# An antibody interface on a YolD-like protein

An aspartate projects from a helix of the target, a YolD-like family protein from Paenibacillus. It marks one side of a binding site where charged and polar residues surround a hydrophobic patch.

Target sequence: MYAVPKPTKTKKDSRPSRDDFELQELAEQLDEARESRTQLSFTIWRKPNTVKGIVTKMDPGTQRVHIQTSYEGILKVPFLDILRAEHFE

Starting antibody Fv: VH: QVQLVQSGAEVKKPGSSVKVSCKASGYRFKYFNIEWVRQAPGQGLEWMGIIDGYEGKTDYNQRFKGRVTITADESTSTAYMELSSLRSEDTAVYYCARALFFARGRLDLWGQGTLVTVSS VL: DIVMTQTPLSLSVTPGQPASISCRSSQSLLDEDGFTYLHWYLQKPGQSPQLLIYEASNRASGVPDRFSGSGSGTDFTLKISRVEAEDVGVYYCMQGLQYPFTFGQGTKLEIK

The predicted pose of the binder on its target:
């Protein structure tokens, strides 16, 4: 429920920090959504609008998640830039 | 309770091999790397290598010149490190530690360590 | 290999006083995505290392706020605002940017 990362320094360009339990939960969510091909709404660091799409690949070698969108093709987003992912209605 | 439990201490002769186990519990093994770090008596920490729990990919410190092999068994949530052609200078405590697979090197959980003594 | 250099290698501190440990890397630890791969560990006597600070400045879970990390690029600092008896041990910086990952030599902190 209280899933918002606890920011340590949120002025200007500070990315919110998240502990490894929070990041494991996000990784599981994205990997499960990839298997089920579930569309999610992504909040991404330094993007003003959410991104909607389907996770197509979890790539530990590049530390990126690949998200297929309808309007921008495939985005390759650093996992640590994904602040949260939610189902939408 | 999230933990890494390593196999017990070993005494080995020069030229032999040792295989240390690292059993993970309390977390989803596939989303974490297991990294191995050793510490000779009175010395600092030395990184040995890594295995990725998601794809099984490995990388090694070339100082060991191919003597190290790291493997994992997802079905038992256990990683292994085997060091071959042992020498007296391989006497050390061997640690396993985990990192989230997207945050490698950020070792938030460590095993208790396994003392390997190499003596003639 | 990225060389990590710590100073001082030994530190003796009166309880309640501050302590500061420097770590320098032979090349920048900032990656193309803006992540800094500098971590600090504490190894208390007879124990396994424990994560203290990750990404230069973030405290790991359960780490008291008297510990802080700072720095960028190649120069990093760990500070303890008021040293307590439980802080004794060896402090290591580590880079996680490129294989092989490497540690500094360690800084032994003792209570005087």
């Amino acid at each position: 429920m209280y899933a918002v990362p606890k920011p340590t320094k949120t002025k200007k360009d500070s990315r919110p920090s998240r502990d490894d339990f929070e990041l494991q939960e996000l990784a599981e969510q994205l990997d499960e959504a990839r298997e089920s091909r579930t569309q999610l709404s992504f909040t991404i660091w330094r993007k003003p609008n959410t991104v909607k799409g389907i996770v197509t690949k979890m790539d530990p070698g590049t530390q990126r998640v690949h998200i297929q969108t309808s309007y921008e093709g495939i985005l390759k987003v650093p996992f640590l830039d994904i602040l949260r992912a939610e189902h939408f209605e | 309770q999230v933990q890494l439990v390593q196999s017990g201490a070993e005494v080995k002769k020069p030229g032999s091999s040792v295989k240390v186990s690292c059993k993970a519990s309390g977390y989803r093994f596939k989303y974490f790397n297991i990294e191995w770090v050793r510490q000779a008596p009175g010395q600092g920490l030395e990184w040995m290598g890594i295995i990725d729990g998601y794809e099984g990919k490995t990388d090694y410190n070339q100082r060991f010149k191919g003597r190290v092999t790291i493997t994992a068994d997802e079905s038992t949530s256990t990683a292994y490190m085997e060091l071959s052609s042992l020498r007296s200078e391989d006497t050390a405590v061997y640690y396993c530690a985990r990192a989230l697979f997207f945050a490698r090197g950020r070792l938030d959980l460590w095993g208790q360590g396994t003392l390997v003594t190499v003596s003639s | 290999d990225i060389v990590m250099t710590q100073t001082p290698l030994s530190l003796s501190v009166t309880p309640g006083q501050p302590a500061s440990i420097s770590c320098r890397s032979s090349q920048s630890l900032l990656d193309e995505d803006g992540f800094t791969y500098l971590h600090w560990y504490l190894q208390k006597p007879g124990q396994s290392p424990q994560l203290l600070i990750y990404e230069a400045s973030n405290r790991a879970s359960g780490v008291p706020d008297r510990f802080s990390g700072s720095g960028s690029g190649t120069d990093f600092t760990l500070k303890i605002s008021r040293v307590e008896a439980e802080d004794v041990g060896v402090y290591y910086c580590m880079q996680g940017l490129q294989y092989p990952f490497t540690f500094g030599q360690g800084t032994k902190l003792e209570i005087k």

Every structure and effect on binding below is a computed prediction, and none has been measured. Antibody residues carry HC or LC for the heavy or light chain, and unprefixed residues belong to the target. Numbering is sequential along each chain.

The aspartate is D31. In the starting model, CDR-H1 and CDR-H2 face its helix, CDR-H3 covers the patch around L23, M58, P60 and F79, and CDR-L1 lies near R64 and P78.

## The helix at D31

Relative to the starting design, is HC Y31K predicted to bind more tightly or more loosely? Far more loosely. The tyrosine rests against E28 and D31 and hydrogen-bonds to D31. Lysine forms a salt bridge with D31, but HC K30 loses its own bridge there, and the hydrogen bonds from HC Y54 to D31 and from the HC R28 backbone to Q24 disappear. A complementary charge seems a poor trade for a ring that supports the surrounding network.

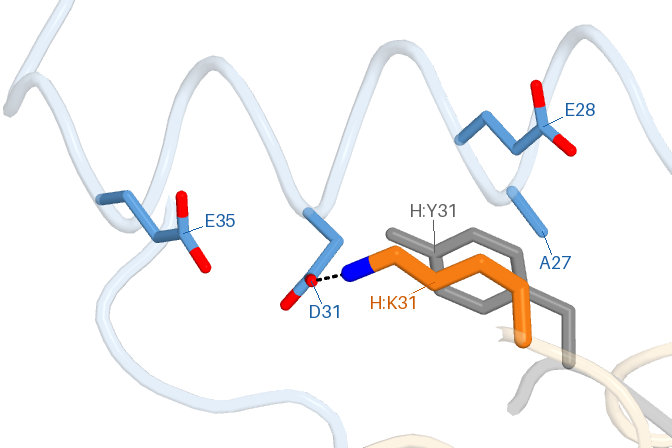
HC Y31K near E28 and D31, with the old side chain gray, the new one orange and target residues blue. Throughout, dashed lines are the polar contacts of just the one model drawn; the text follows the consensus of the predictions, so the two can differ.

## CDR-L1 at Q63 and R64

How should LC Y37H rank against the starting design in predicted binding? Above it, so the replacement is carried forward. Tyrosine hydrogen-bonds to Q63, whereas the shorter histidine makes no lasting contact with the target. Q63 now bonds to the HC F101 backbone. That partner may suit it better, though the exchange does not clearly explain the gain.

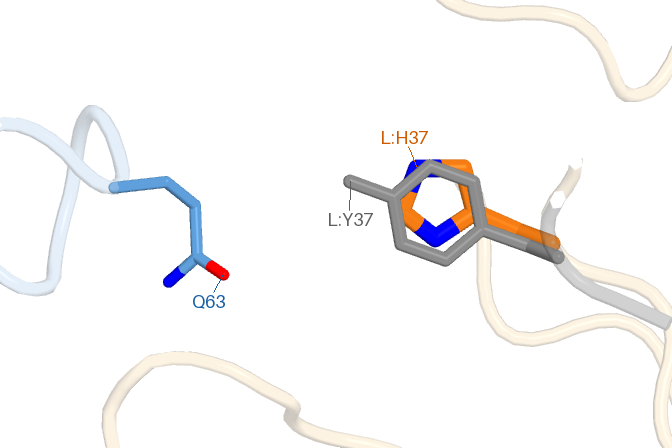
LC Y37H beside target Q63.

Does LC D33Y strengthen or weaken the modelled complex? It weakens it. Aspartate forms a salt bridge with R64 and touches P78. Tyrosine lies against both and hydrogen-bonds to R64, while the bond from the HC F101 backbone to Q63 is lost. A neutral ring probably cannot make up for a negative charge beside this arginine.

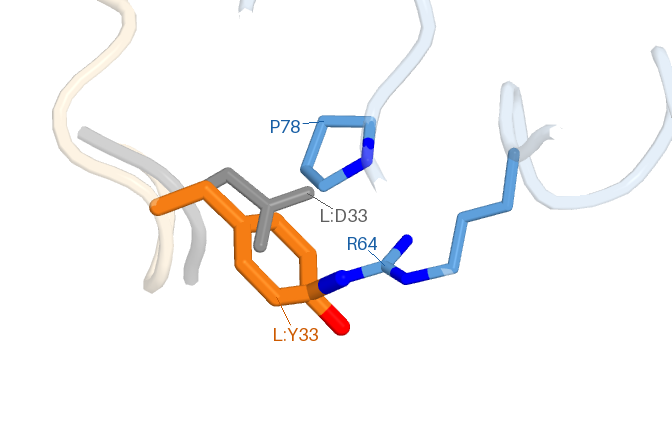
LC D33Y with target R64 and P78.

## The hydrophobic patch and nearby D20

Relative to the best design so far, is HC Y27L/F102L expected to be a tighter or a looser binder? Looser. Either residue at HC 27 only grazes Q24. HC F102 spreads across M58, D59, P60, Q63, R64, V65 and F79, while leucine reaches just P60, Q63 and F79. Its neighbours also shift, with HC L100 leaving F79 and HC F101 trading P60 for M58. The decline cannot be assigned to either replacement alone.

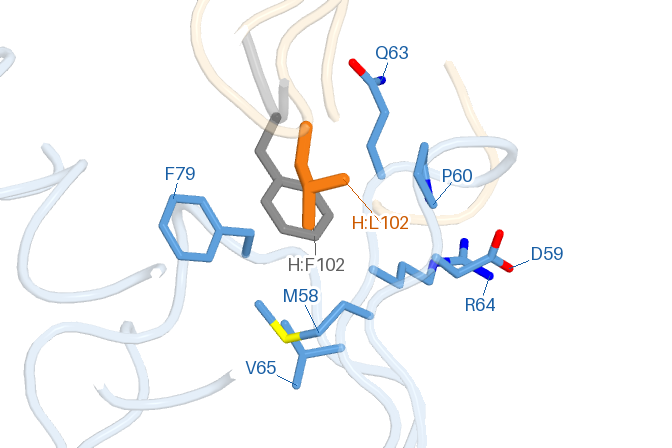
HC F102L among target M58, P60, Q63, V65 and F79.

Where should HC F32K rank against the best design so far? Below it in predicted binding. Phenylalanine leans on Q24, and lysine gives this up for a salt bridge with D20. The HC R28 backbone also loses its bond to Q24, and HC L100 its contact with F79. The ring may help seat CDR-H1 on the helix in a way that a flexible charged chain does not.

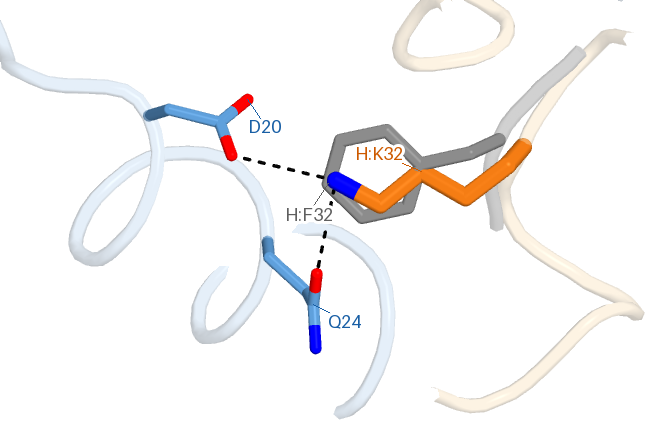
HC F32K with target D20 and Q24.

Does HC R106Q together with LC F35L strengthen or weaken the predicted complex? It weakens it. HC R106 has a salt bridge with D20 at this stage, and glutamine finds no stable partner. LC F35 lies against R15 and L80, whereas leucine only brushes R15. The lost charge pair, the reduced packing or both could be responsible.

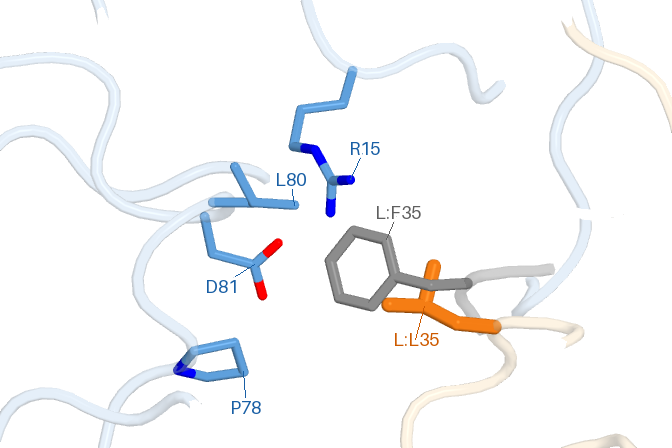
LC F35L near target R15, P78, L80 and D81.

Is HC D108S predicted to bind more tightly or more loosely than the best design so far? More tightly, and it is kept alongside LC Y37H. The antibody's aspartate sits close to D20, placing like charges together. Serine hydrogen-bonds to D20 instead, and HC F32 gains contact with the same residue. Exchanging repulsion for a small, neutral hydrogen-bond donor is the likely benefit.

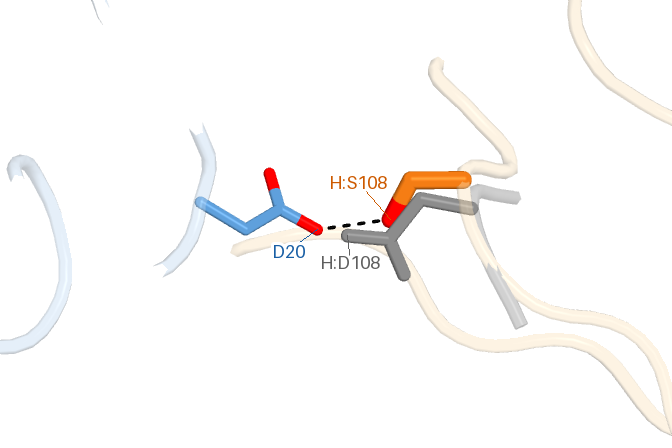
HC D108S beside target D20.

## The helix face from Q24 to R34

How should HC Y31W with LC Y54P rank in predicted binding? Far below the best design so far. Tryptophan keeps the tyrosine's packing against A27, E28 and D31 and adds Q24, but its hydrogen bond goes to E28 instead of D31. HC Y54 also stops resting on D31. In the framework, LC Y54 skims S17 and R18, and proline loses even that. A disturbed D31 network or backbone strain from proline could explain the drop, and this design does not separate them.

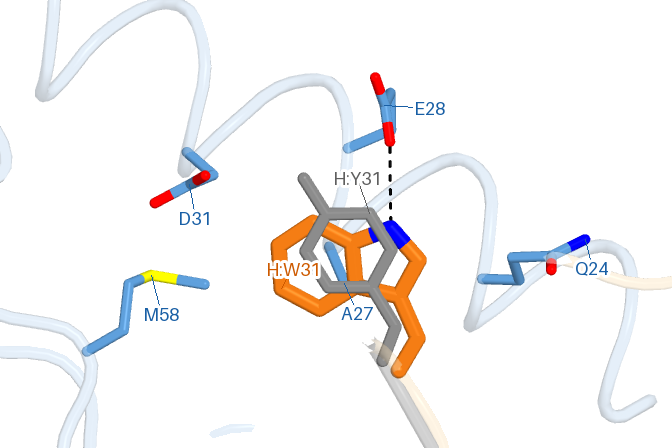
HC Y31W against target Q24, A27, E28 and D31.

Does HC Y54R/R106T strengthen or weaken the modelled complex? It weakens it greatly. HC Y54 hydrogen-bonds to D31 and R34 while packing against D31, M58 and P60. Arginine pairs with D31 but gives up the packing and brings a positive charge close to R34. HC R106 by now only grazes D20 and L23, and threonine has no lasting contact. The contacts point toward HC 54 as the larger cost, without proving it.

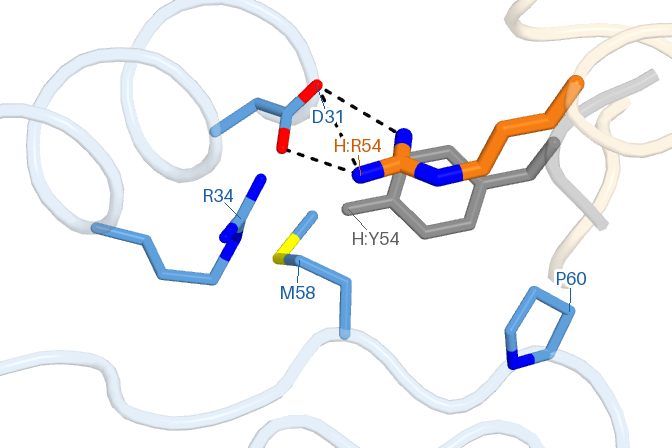
HC Y54R with target D31, R34, M58 and P60.

Compared with the best design so far, is HC Y54E/F102Y a tighter or a looser binder in the model? Much looser. Glutamate at HC 54 holds none of the tyrosine's contacts and may be repelled by D31. Tyrosine at HC 102 retains M58, Q63 and F79 but loses D59, P60, R64 and V65, perhaps because its hydroxyl fits poorly. Neither replacement is isolated, though both charged residues tried at HC 54 accompany large losses.

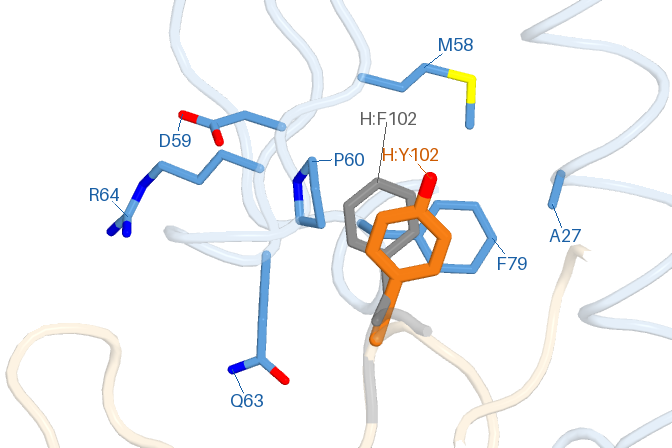
HC F102Y among target M58, D59, P60, Q63 and F79.

Where should HC R28Y rank against the best design so far? Below it in expected affinity. The backbone hydrogen bond and packing at Q24 survive, but the salt bridge with E28 becomes simple packing. With no other contacts changing, the positive charge appears to be what matters.

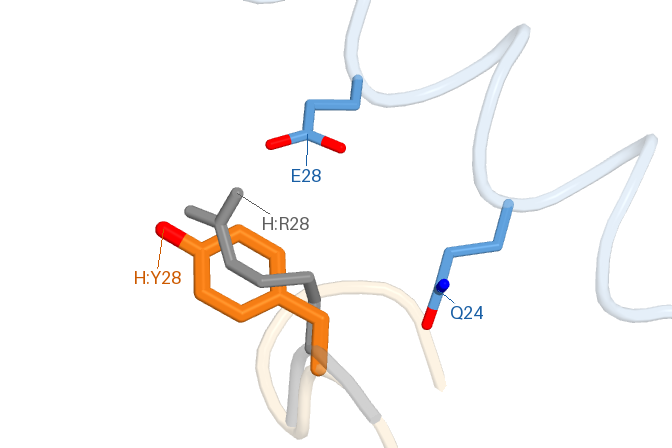
HC R28Y beside target Q24 and E28.

## The loop at R15

Does LC F35N/Y54M strengthen or weaken the predicted complex? Neither appreciably, so the pair is not kept. Asparagine exchanges the ring's packing against R15, P78 and L80 for a hydrogen bond to R15. Methionine skims S17 and R18 much as tyrosine does. This edge seems able to accept a polar contact in place of a hydrophobic one.

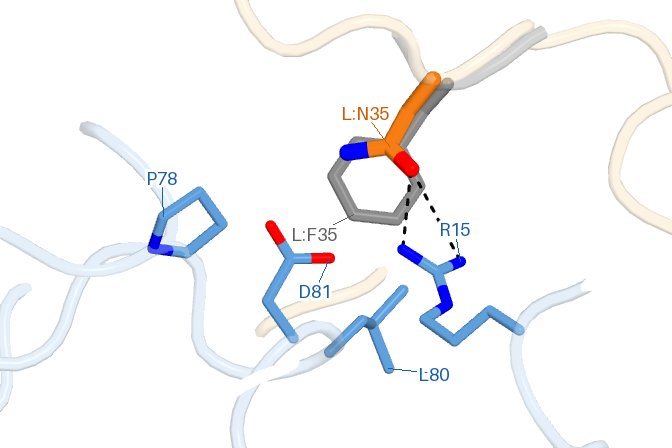
LC F35N near target R15, P78 and L80.

## Around F79, Q63 and R64

Relative to the best design so far, does HC F102G bind more tightly or more loosely? Neither: predicted affinity is about the same, and phenylalanine stays. Glycine gives up the ring's broad footprint and only brushes Q63, F79 and L80. Meanwhile HC F101 leaves A27 and gains M58 and D59, and HC D52 meets P60. These neighbours may compensate, although the contacts do not fully explain the tolerance. Lost packing at HC 102 is therefore not enough to account for the earlier paired designs.

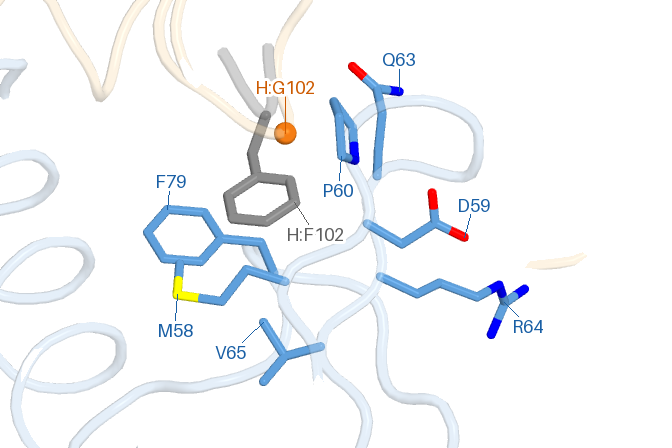
HC F102G among target M58, D59, P60, Q63 and F79.

How should HC L100F/R104P rank against the best design so far? Above it in predicted binding, and both replacements are carried forward. Phenylalanine keeps the leucine's contacts with L23 and F79 and extends to A27. Proline still rests against Q63, but loses the arginine's hydrogen bonds to the backbones of P60 and G61. The backbone bonds from HC 103 and HC 104 to Q63 also go. Fuller hydrophobic packing, a stiffer loop or both may outweigh those losses.

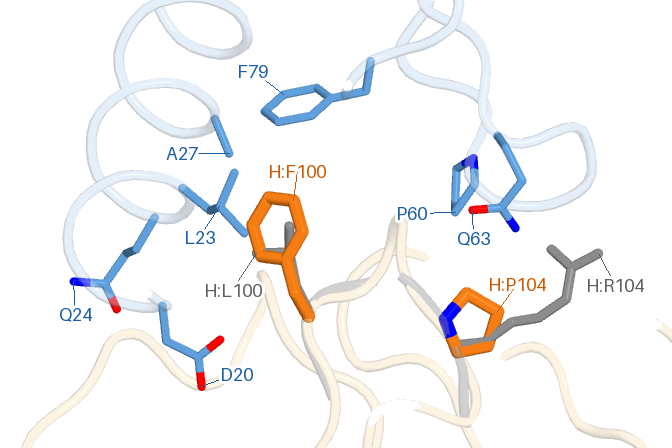
HC L100F/R104P with target L23, A27, P60, Q63 and F79.

Does LC D33E strengthen or weaken the modelled complex? It leaves it about level, so aspartate stays. Glutamate preserves the R64 salt bridge and the P78 contact. It adds packing against R64, but approaches the negative D81 and loses a backbone hydrogen bond to R15. Set beside LC D33Y, this suggests that charge matters more here than length.

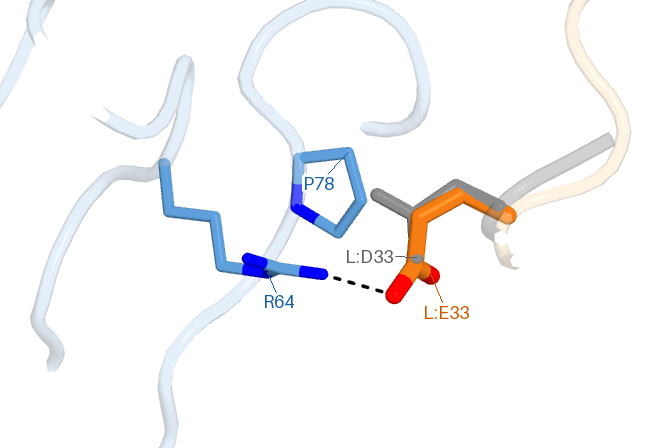
LC D33E with target R64 and P78.

## What this target wants

The best design overall combines HC L100F/R104P/D108S with LC Y37H and is predicted to bind far better than the start, with a confidently modelled interface.

Final sequence: VH: QVQLVQSGAEVKKPGSSVKVSCKASGYRFKYFNIEWVRQAPGQGLEWMGIIDGYEGKTDYNQRFKGRVTITADESTSTAYMELSSLRSEDTAVYYCARAFFFAPGRLSLWGQGTLVTVSS VL: DIVMTQTPLSLSVTPGQPASISCRSSQSLLDEDGFTHLHWYLQKPGQSPQLLIYEASNRASGVPDRFSGSGSGTDFTLKISRVEAEDVGVYYCMQGLQYPFTFGQGTKLEIK

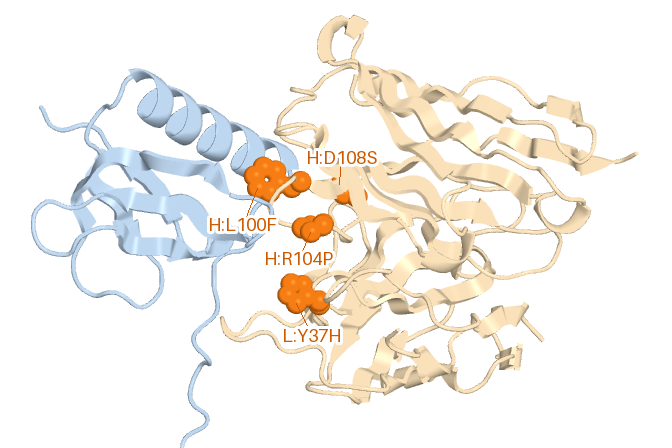
The final complex, with the target pale blue, the antibody pale orange and side chains that differ from the start as orange spheres.

Along the helix, the predictions favor tyrosines at HC 31 and HC 54, which combine packing with hydrogen bonds to D31, and phenylalanine at HC 32 against Q24. The evidence for HC 54 comes only from paired replacements. Over L23, A27, P60 and F79, they favor an aromatic CDR-H3, with HC F100 and HC P104 supported as a pair. HC F102 covers much of this surface, yet glycine there does about as well.

Around the rim, the predictions favor a positive HC 28 facing E28, an acidic LC 33 facing R64, a small neutral donor at HC 108 facing D20, and histidine over tyrosine at LC 37. They disfavor an acid beside D20, trading the salt bridges of HC 28 or LC 33 for rings, and trading the rings of HC 31 or HC 32 for lysine, even when a new salt bridge forms.